# A three-helix minibinder against the Mrr restriction system protein

The target, Mrr restriction system protein from Lacticaseibacillus (possibly a single domain): MKLTSKKVHEQPLYQTHEKELAQRSREDGFSNAQDLGTIDIDELDQIRGQIIAYNNRIATELIERIRESEPVFFEHLVADLLTKMGYQGQNGSTIVTPQSNDGGIDAIINQDPLGTSTVYLQAKRYQASNIVQRPAIDTFYGALSRVHADRGVFITTSSFSKSAQETAKGFSIVLIDGIRLSGLMLKYHVGVQVRYHDELLKLDEDYFE

The starting binder, 76 residues long: SKDELLERFFELYSEFDNEYYYNYEDDPEAKEKFEVFNDVIELGYEYLESDDSEEAEELAEIQIERAKELLEEFKQ

Backbone model:
Amino acid sequence: MKLTSKKVHEQPLYQTHEKELAQRSREDGFSNAQDLGTIDIDELDQIRGQIIAYNNRIATELIERIRESEPVFFEHLVADLLTKMGYQGQNGSTIVTPQSNDGGIDAIINQDPLGTSTVYLQAKRYQASNIVQRPAIDTFYGALSRVHADRGVFITTSSFSKSAQETAKGFSIVLIDGIRLSGLMLKYHVGVQVRYHDELLKLDEDYFE
Amino acid sequence: SKDELLERFFELYSEFDNEYYYNYEDDPEAKEKFEVFNDVIELGYEYLESDDSEEAEELAEIQIERAKELLEEFKQ
Repeated sequence: MKLTSKKVHEQPLYQTHEKELAQRSREDGFSNAQDLGTIDIDELDQIRGQIIAYNNRIATELIERIRESEPVFFEHLVADLLTKMGYQGQNGSTIVTPQSNDGGIDAIINQDPLGTSTVYLQAKRYQASNIVQRPAIDTFYGALSRVHADRGVFITTSSFSKSAQETAKGFSIVLIDGIRLSGLMLKYHVGVQVRYHDELLKLDEDYFE
Repeated sequence: SKDELLERFFELYSEFDNEYYYNYEDDPEAKEKFEVFNDVIELGYEYLESDDSEEAEELAEIQIERAKELLEEFKQ
């Protein structure tokens, strides 16, 4: 007859071992045995929190590096991000038009081969202090309308004013600020790479039955 | 017409933004001038949103002339 996990926990020897582990933990500054399940949850949350904090520092450094780059480099970066996100599908085309006098990237993205779903995208590499104002959104909407695109996406490395955000909602324009841009870049591994990959392990309770 | 005035605002904004973005983004005086320019453009859009009257178009044309002057001064 196999001992179940519950029966093993109720054996006198197992309970004595838990007491010894708890006593050693208190002597070494560790928590007691009755917190074993709570310790696992708290420890996982601490590890997740440290990973999140580390990657947030990477995202911050990434956006700062992008702001220090040449505008034309930012244009290529946005095109690479769109490709990694899957916006360059089969026979779908991403037309990047670097307008040498425009200070940014304009792209018309066909999400299908027949061009029945199009997105007009503009991206501006701004310093953090250069907040995108409403006139930029009004101007973008005019350009979107002239090319007859179905949707608009405006990307910046800075932020959007409240007035710009309200105007974009009225026009059904998606706004992507620097914080969200860096998050997308981390998610799709643009400008970053996996530094370290490791495993968190737990006991295989079935193995001991 | 309203559409023609909107087109003129789009063109003026695009030109100023490109000049600022490519050449002057790190310059605090240029930033202040760009902010004044943005206010003029925004006021022009507000006049055209308010109604389709001849008076609203005349006020918007005044903002176009102010925007043109600001752009000319900025490029000098």

The site joined a helical face of the target, running from R134 to R146, to a neighbouring surface formed by P71, strand residue K124 and the loops Q99–G104 and R125–Q133. The binder met it with its first two helices and the loop between them. All structures and binding outcomes here came from computation, not measurement.

## 1. E7->K, Y20->F and Y21->F

In the binder's first helix, E7 formed a salt bridge with target R146, and Y20 hydrogen-bonded to target N130. Y21 lay against target P71, R125 and Y126, bonding to the R125 backbone.

On this prediction, the three swaps would make binding far weaker. No reliable pose emerged. Placing a positive charge near R146 and removing the tyrosine hydroxyls were both plausible causes.

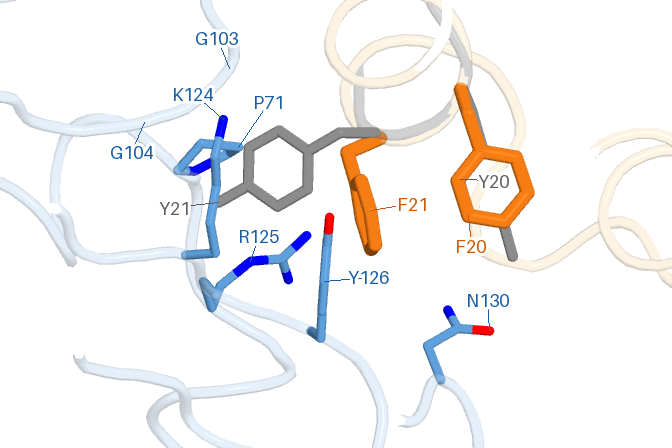
Y20->F and Y21->F laid onto the earlier pose near R125, Y126 and N130, with old side chains gray, new ones orange and target residues blue. Only one of the repeated predictions is pictured each time, with dashes for its possible hydrogen bonds; only those that persist from model to model count as bonds in the text.

## 2. Y45->F and E46->P

In the binder's second helix, Y45 rested on target D138, while E46 only grazed target R134.

This candidate was predicted to underperform the running best by a wide margin, and its placement was uncertain. Proline lacks a backbone amide hydrogen and may have distorted the helix.

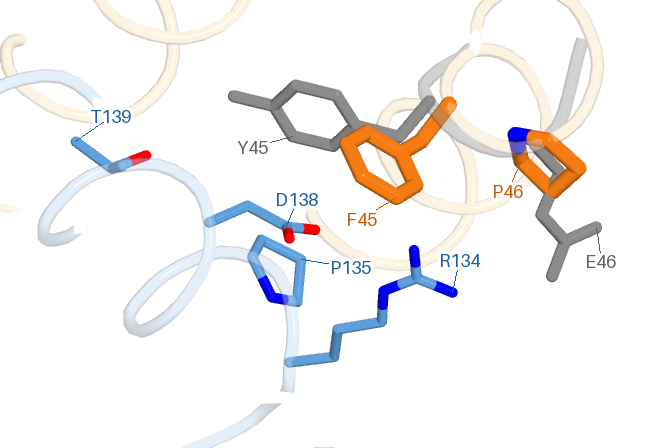
Y45->F and E46->P laid onto the earlier pose near R134, P135 and D138.

## 3. Y45->F

This swap alone removed the hydroxyl from the binder ring resting on target D138.

Bearing it, the binder had essentially unchanged predicted strength, and the starting design stayed. F45 touched target P135 and D138. The hydroxyl appeared dispensable, which pointed to proline as the previous candidate's problem.

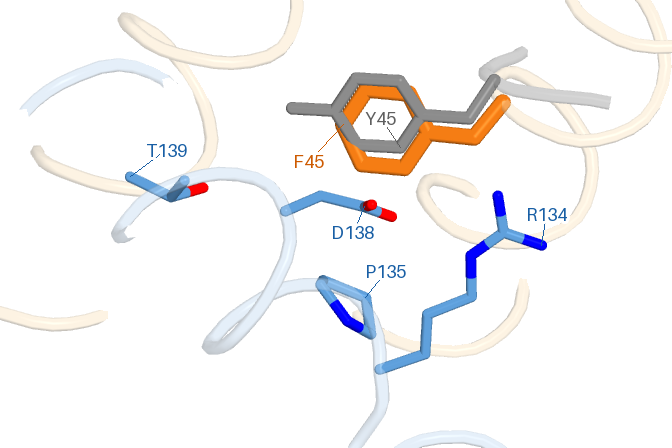
Y45->F beside target P135 and D138.

## 4. Y13->V, Y21->N and Y22->N

Three tyrosines in the first helix gave way to smaller residues. Y13 had covered target P135, A136 and T139, Y21 had lain against P71, R125 and Y126, and Y22 had brushed E75, Q99 and G103.

In terms of predicted binding, this was a large step backward, with no dependable pose. The lost aromatic surface probably mattered.

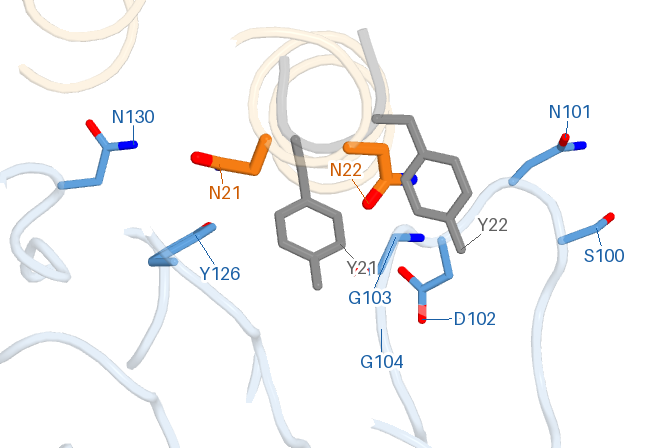
Y21->N and Y22->N laid onto the earlier pose near target S100–G104 and Y126.

## 5. Y21->N

Only binder Y21 changed, giving up the ring that met target P71, R125 and Y126.

The model rated this binder as likely far looser than the running best and could not place it confidently. Asparagine was presumably too short to supply both the packing and the bond to the R125 backbone. This swap alone could account for the previous loss.

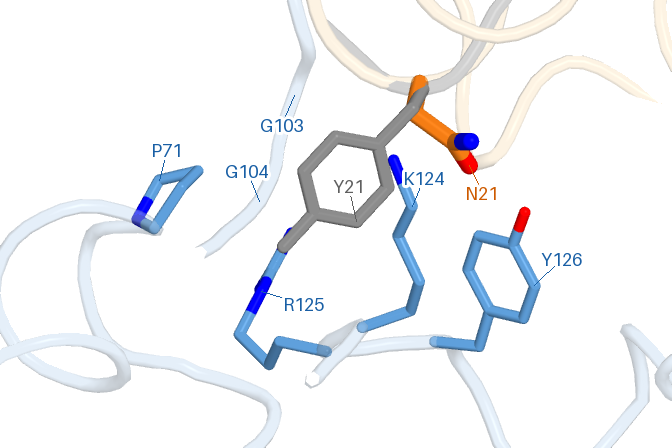
Y21->N laid onto the earlier pose near target P71, R125 and Y126.

## 6. Y21->M, Y45->S and E49->W

These swaps replaced Y21 beside target R125, Y45 on target D138, and E49, which formed a salt bridge with target R134 but also lay near the like charge of D138.

On this prediction, they would make binding weaker. The pose was unresolved, leaving the cause open among the lost rings and the lost salt bridge.

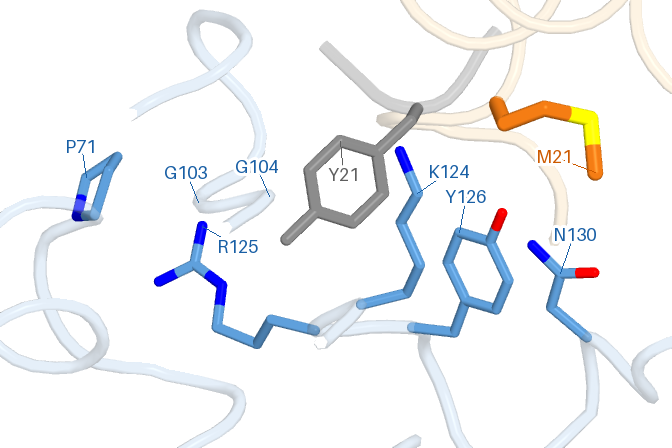
Y21->M near target P71, R125 and Y126.

## 7. E19->Y, Y21->N and Y22->E

Binder E19 had no lasting target contact. Y21 sat against target P71, R125 and Y126, and Y22 skimmed E75, Q99 and G103.

The candidate was predicted to fall far short of the running best, again without a trustworthy pose. The other swaps evidently did not compensate for Y21->N.

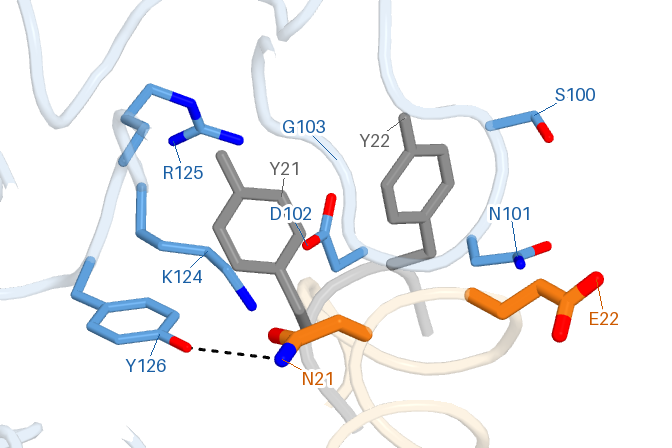
Y21->N and Y22->E near target G103, K124, R125 and Y126.

## 8. F10->R

Binder F10, in the first helix, lay across target T139, G142 and R146.

Bearing arginine there, the binder was predicted to bind far more strongly and became the running best. R10 kept the packing on T139 and G142 and added a hydrogen bond to the D138 backbone. This patch apparently suited a flexible side chain with a polar tip better than a nonpolar ring.

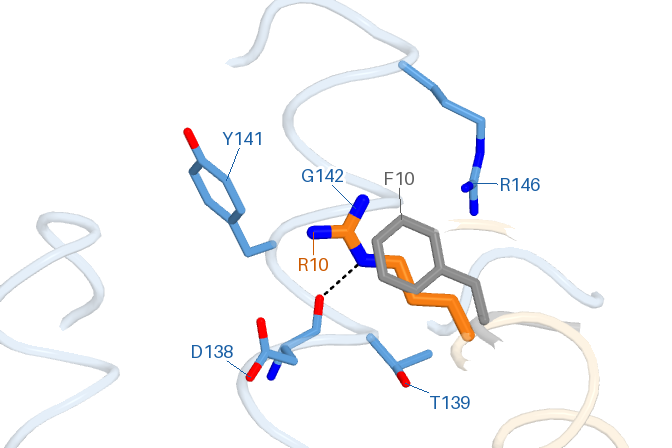
F10->R beside target D138, T139, G142 and R146.

## 9. E25->Q and Y45->F

Binder loop residue E25 formed a salt bridge with target R125, touched Y126, and hydrogen-bonded to N130 and the Q127 backbone. Y45 now rested on target P135 and D138.

In terms of predicted binding, the pair was an improvement, and both were carried forward. Q25 traded the salt bridge for a bond to the R125 backbone, while F45 kept the same partners. Binder N18 and Y21 also gained contact with the target's G103 loop. Since Y45->F had earlier been neutral, glutamine probably drove the gain, perhaps because its amide can donate hydrogen bonds as well as accept them.

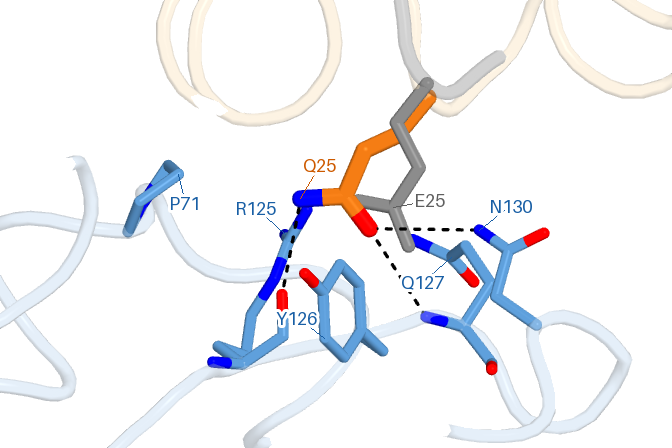
E25->Q beside target R125, Y126, Q127 and N130.

## 10. Y21->E and I41->V

Binder Y21 by now touched target P71, G103, G104 and K124–Y126. I41, in the second helix, rested on target P135.

The model judged this binder likely looser than the running best. E21 kept the R125 backbone bond and gained a salt bridge with K124, but it left the glycines, and binder N18 and Y22 lost their hold on that loop too. V41 still reached P135. The new charge pair may have been poor compensation for the ring, though a cost from valine could not be excluded.

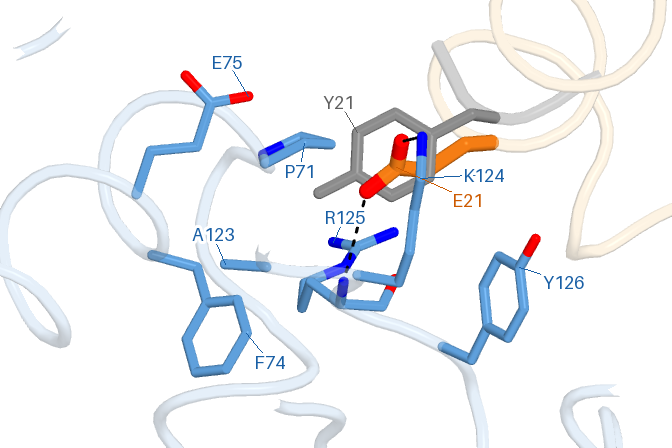
Y21->E among target P71, K124, R125 and Y126.

## 11. Y22->M, K31->L and K75->L

Binder Y22 now touched target P71 and G103 and hydrogen-bonded to E75 and the G104 backbone. K31, in the second helix, touched target S129, while K75, in the third, had no persistent contact.

On this prediction, the swaps would make binding stronger, and all three were kept. L31 spread across S129 and N130, M22 merely brushed G103, and L75 stayed clear of the target. Binder Y20 and Q25 lost their bonds to N130. Leucine's packing may have helped, but with so much lost the contacts did not readily explain the gain.

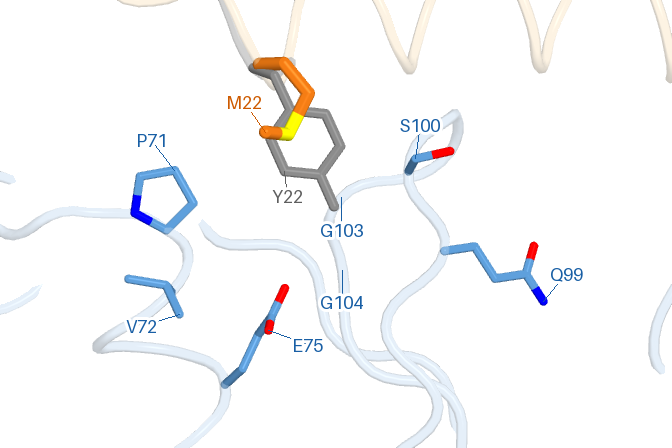
Y22->M near target P71, E75, G103 and G104.

## 12. N18->Y, Y20->N and Q25->N

Binder N18 lay against target N101 and D102 and bonded to the G103 backbone. Y20 grazed target N130, and Q25 touched Y126 and bonded to the R125 backbone.

This candidate was predicted to underperform the running best severely. The pose shifted: Y18 moved onto Y126, and N20 and N25 made no steady contact. Binder E19 reached K124–Y126, but D17 lost its bonds to K124 and Y126, and Y21 left P71. Added bulk at 18 and shorter reach at 25 could each have unseated the binder.

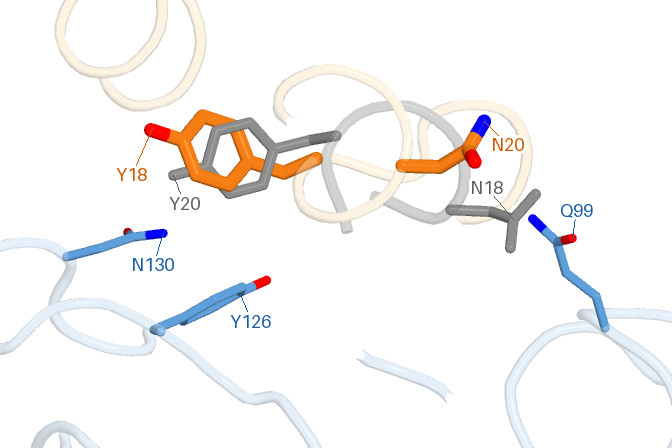
N18->Y and Y20->N near target Q99, Y126 and N130, with the old binder laid onto the new pose.

## 13. R10->Q and N38->Q

Binder R10 bonded to the target's D138 backbone and covered T139 and G142. N38, in the second helix, touched target Q133 and P135.

Bearing both glutamines, the binder had about the same predicted strength, and neither was kept. Q10 touched T139 and hydrogen-bonded to R146, Q38 retained only Q133, and binder N18 gained a bond to D102. Position 10 thus seemed to accept another polar side chain without a positive charge.

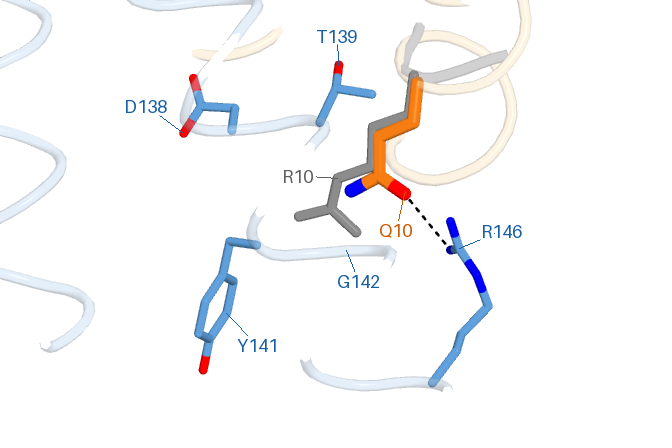
R10->Q beside target D138, T139, G142 and R146.

## 14. D3->E and E49->D

Binder D3, at the start of the first helix, had no regular target partner, while E49 paired with target R134.

In terms of predicted binding, this was neither a gain nor a loss, and the running best stood. E3 remained free and D49 kept the salt bridge, suggesting that side-chain length mattered little there.

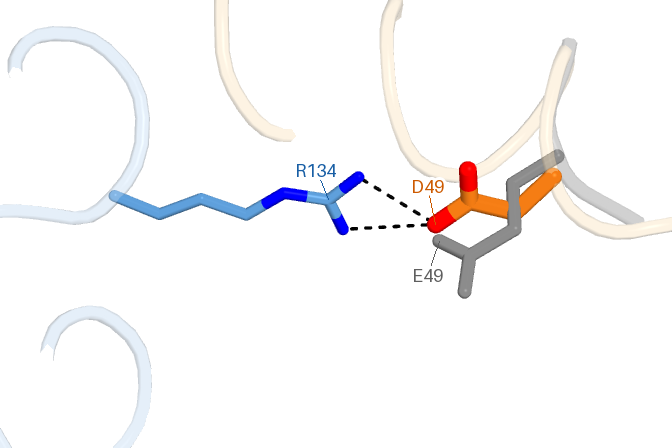
E49->D beside target R134.

## 15. R10->P and L31->F

Binder R10 engaged target D138, T139 and G142, and L31 covered target S129 and N130.

The model rated this binder as likely looser than the running best. P10 touched only T139, and binder F45 slipped off P135, while F31 kept leucine's partners. Proline was the likelier cause, since it offered no hydrogen-bond donor and could strain the first helix.

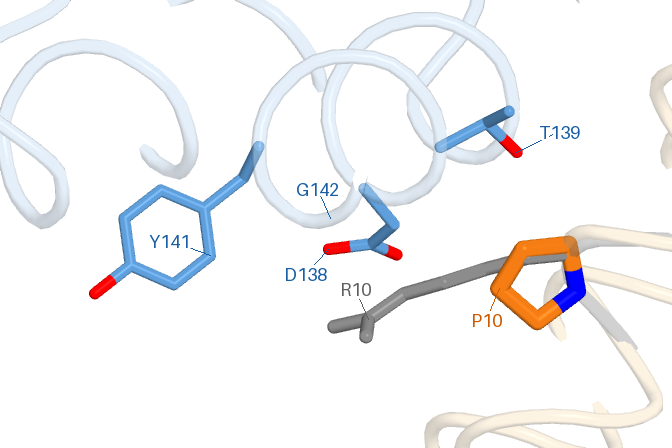
R10->P near target D138, T139 and G142.

## 16. F34->H and E42->Y

In the second helix, F34 scarcely reached target N130, while E42 lay on target R134 and P135 and hydrogen-bonded to S163.

On this prediction, the pair would make binding weaker. H34 remained marginal, and Y42 kept the packing but lost the S163 bond. Binder M22 gained contact with D102. Losing that bond and an acid near R134 was a plausible cause, though neither swap was tested alone.

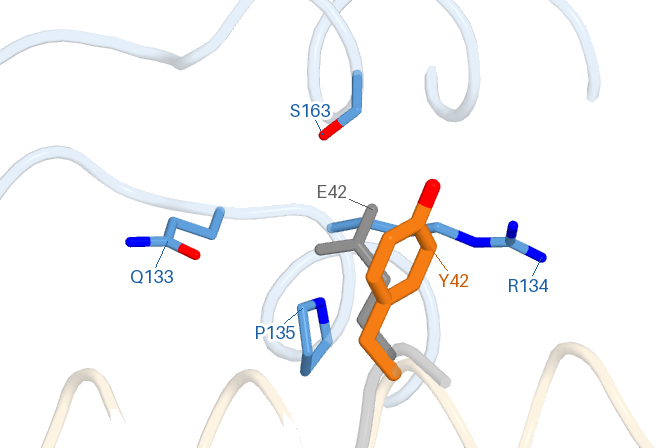
E42->Y beside target R134, P135 and S163.

## 17. F34->N

This swap put a small amide where binder F34 had just grazed target N130.

The candidate was predicted to roughly match the running best and was not kept. N34 hydrogen-bonded to N130, as did binder Y20 once more, and Q25 gained packing on R125. Extra bonds to N130 apparently added little, perhaps because they only replaced bonds to water.

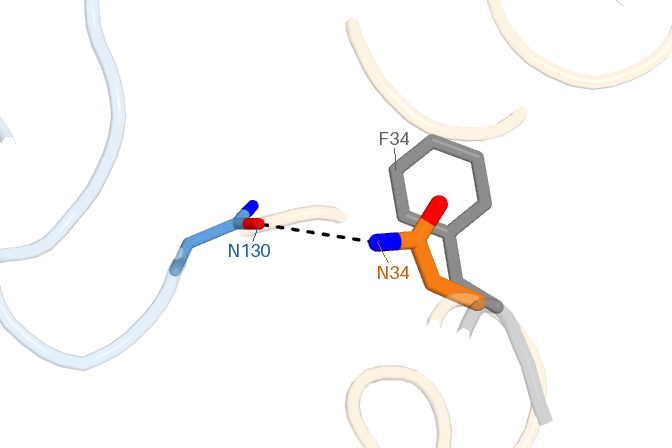
F34->N beside target N130.

## What the target wanted

The best design was candidate 11, which carried F10->R, Y22->M, E25->Q, K31->L, Y45->F and K75->L. It had a confidently modelled interface and was predicted to bind far better than the start.

Its sequence: SKDELLERFRELYSEFDNEYYMNYQDDPEALEKFEVFNDVIELGFEYLESDDSEEAEELAEIQIERAKELLEEFLQ

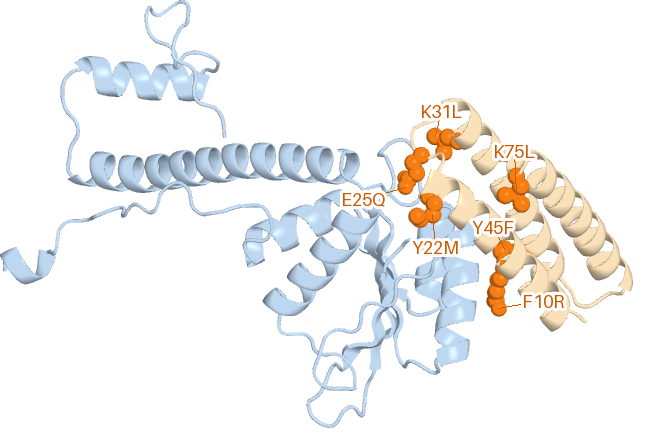
The final complex, with the target pale blue, the binder pale orange and side chains changed from the start as orange spheres.

The predictions favored tyrosine at binder position 21, packed among target P71, G103, G104 and K124–Y126; every candidate that replaced it fared worse. At position 10 they favored a polar, hydrogen-bonding side chain over T139, with arginine giving the clearest gain. Glutamine at 25, bonded to the R125 backbone, and leucine at 31, over S129 and N130, belonged to improved candidates, though neither was tested alone.

Around these, binder Y13, N38, I41 and either ring at 45 covered target P135, and N18 held the G103 loop. Binder acids met the target's basic residues: E7 with R146, D17 with K124, and E42 and either acid at 49 with R134. Their individual worth remained uncertain.

The predictions argued against proline within the contacting helices and against giving up the tyrosine at 21. More tentatively, they disfavored reversing the charge at 7, putting a ring at 18 or 42, and shortening the side chain at 25.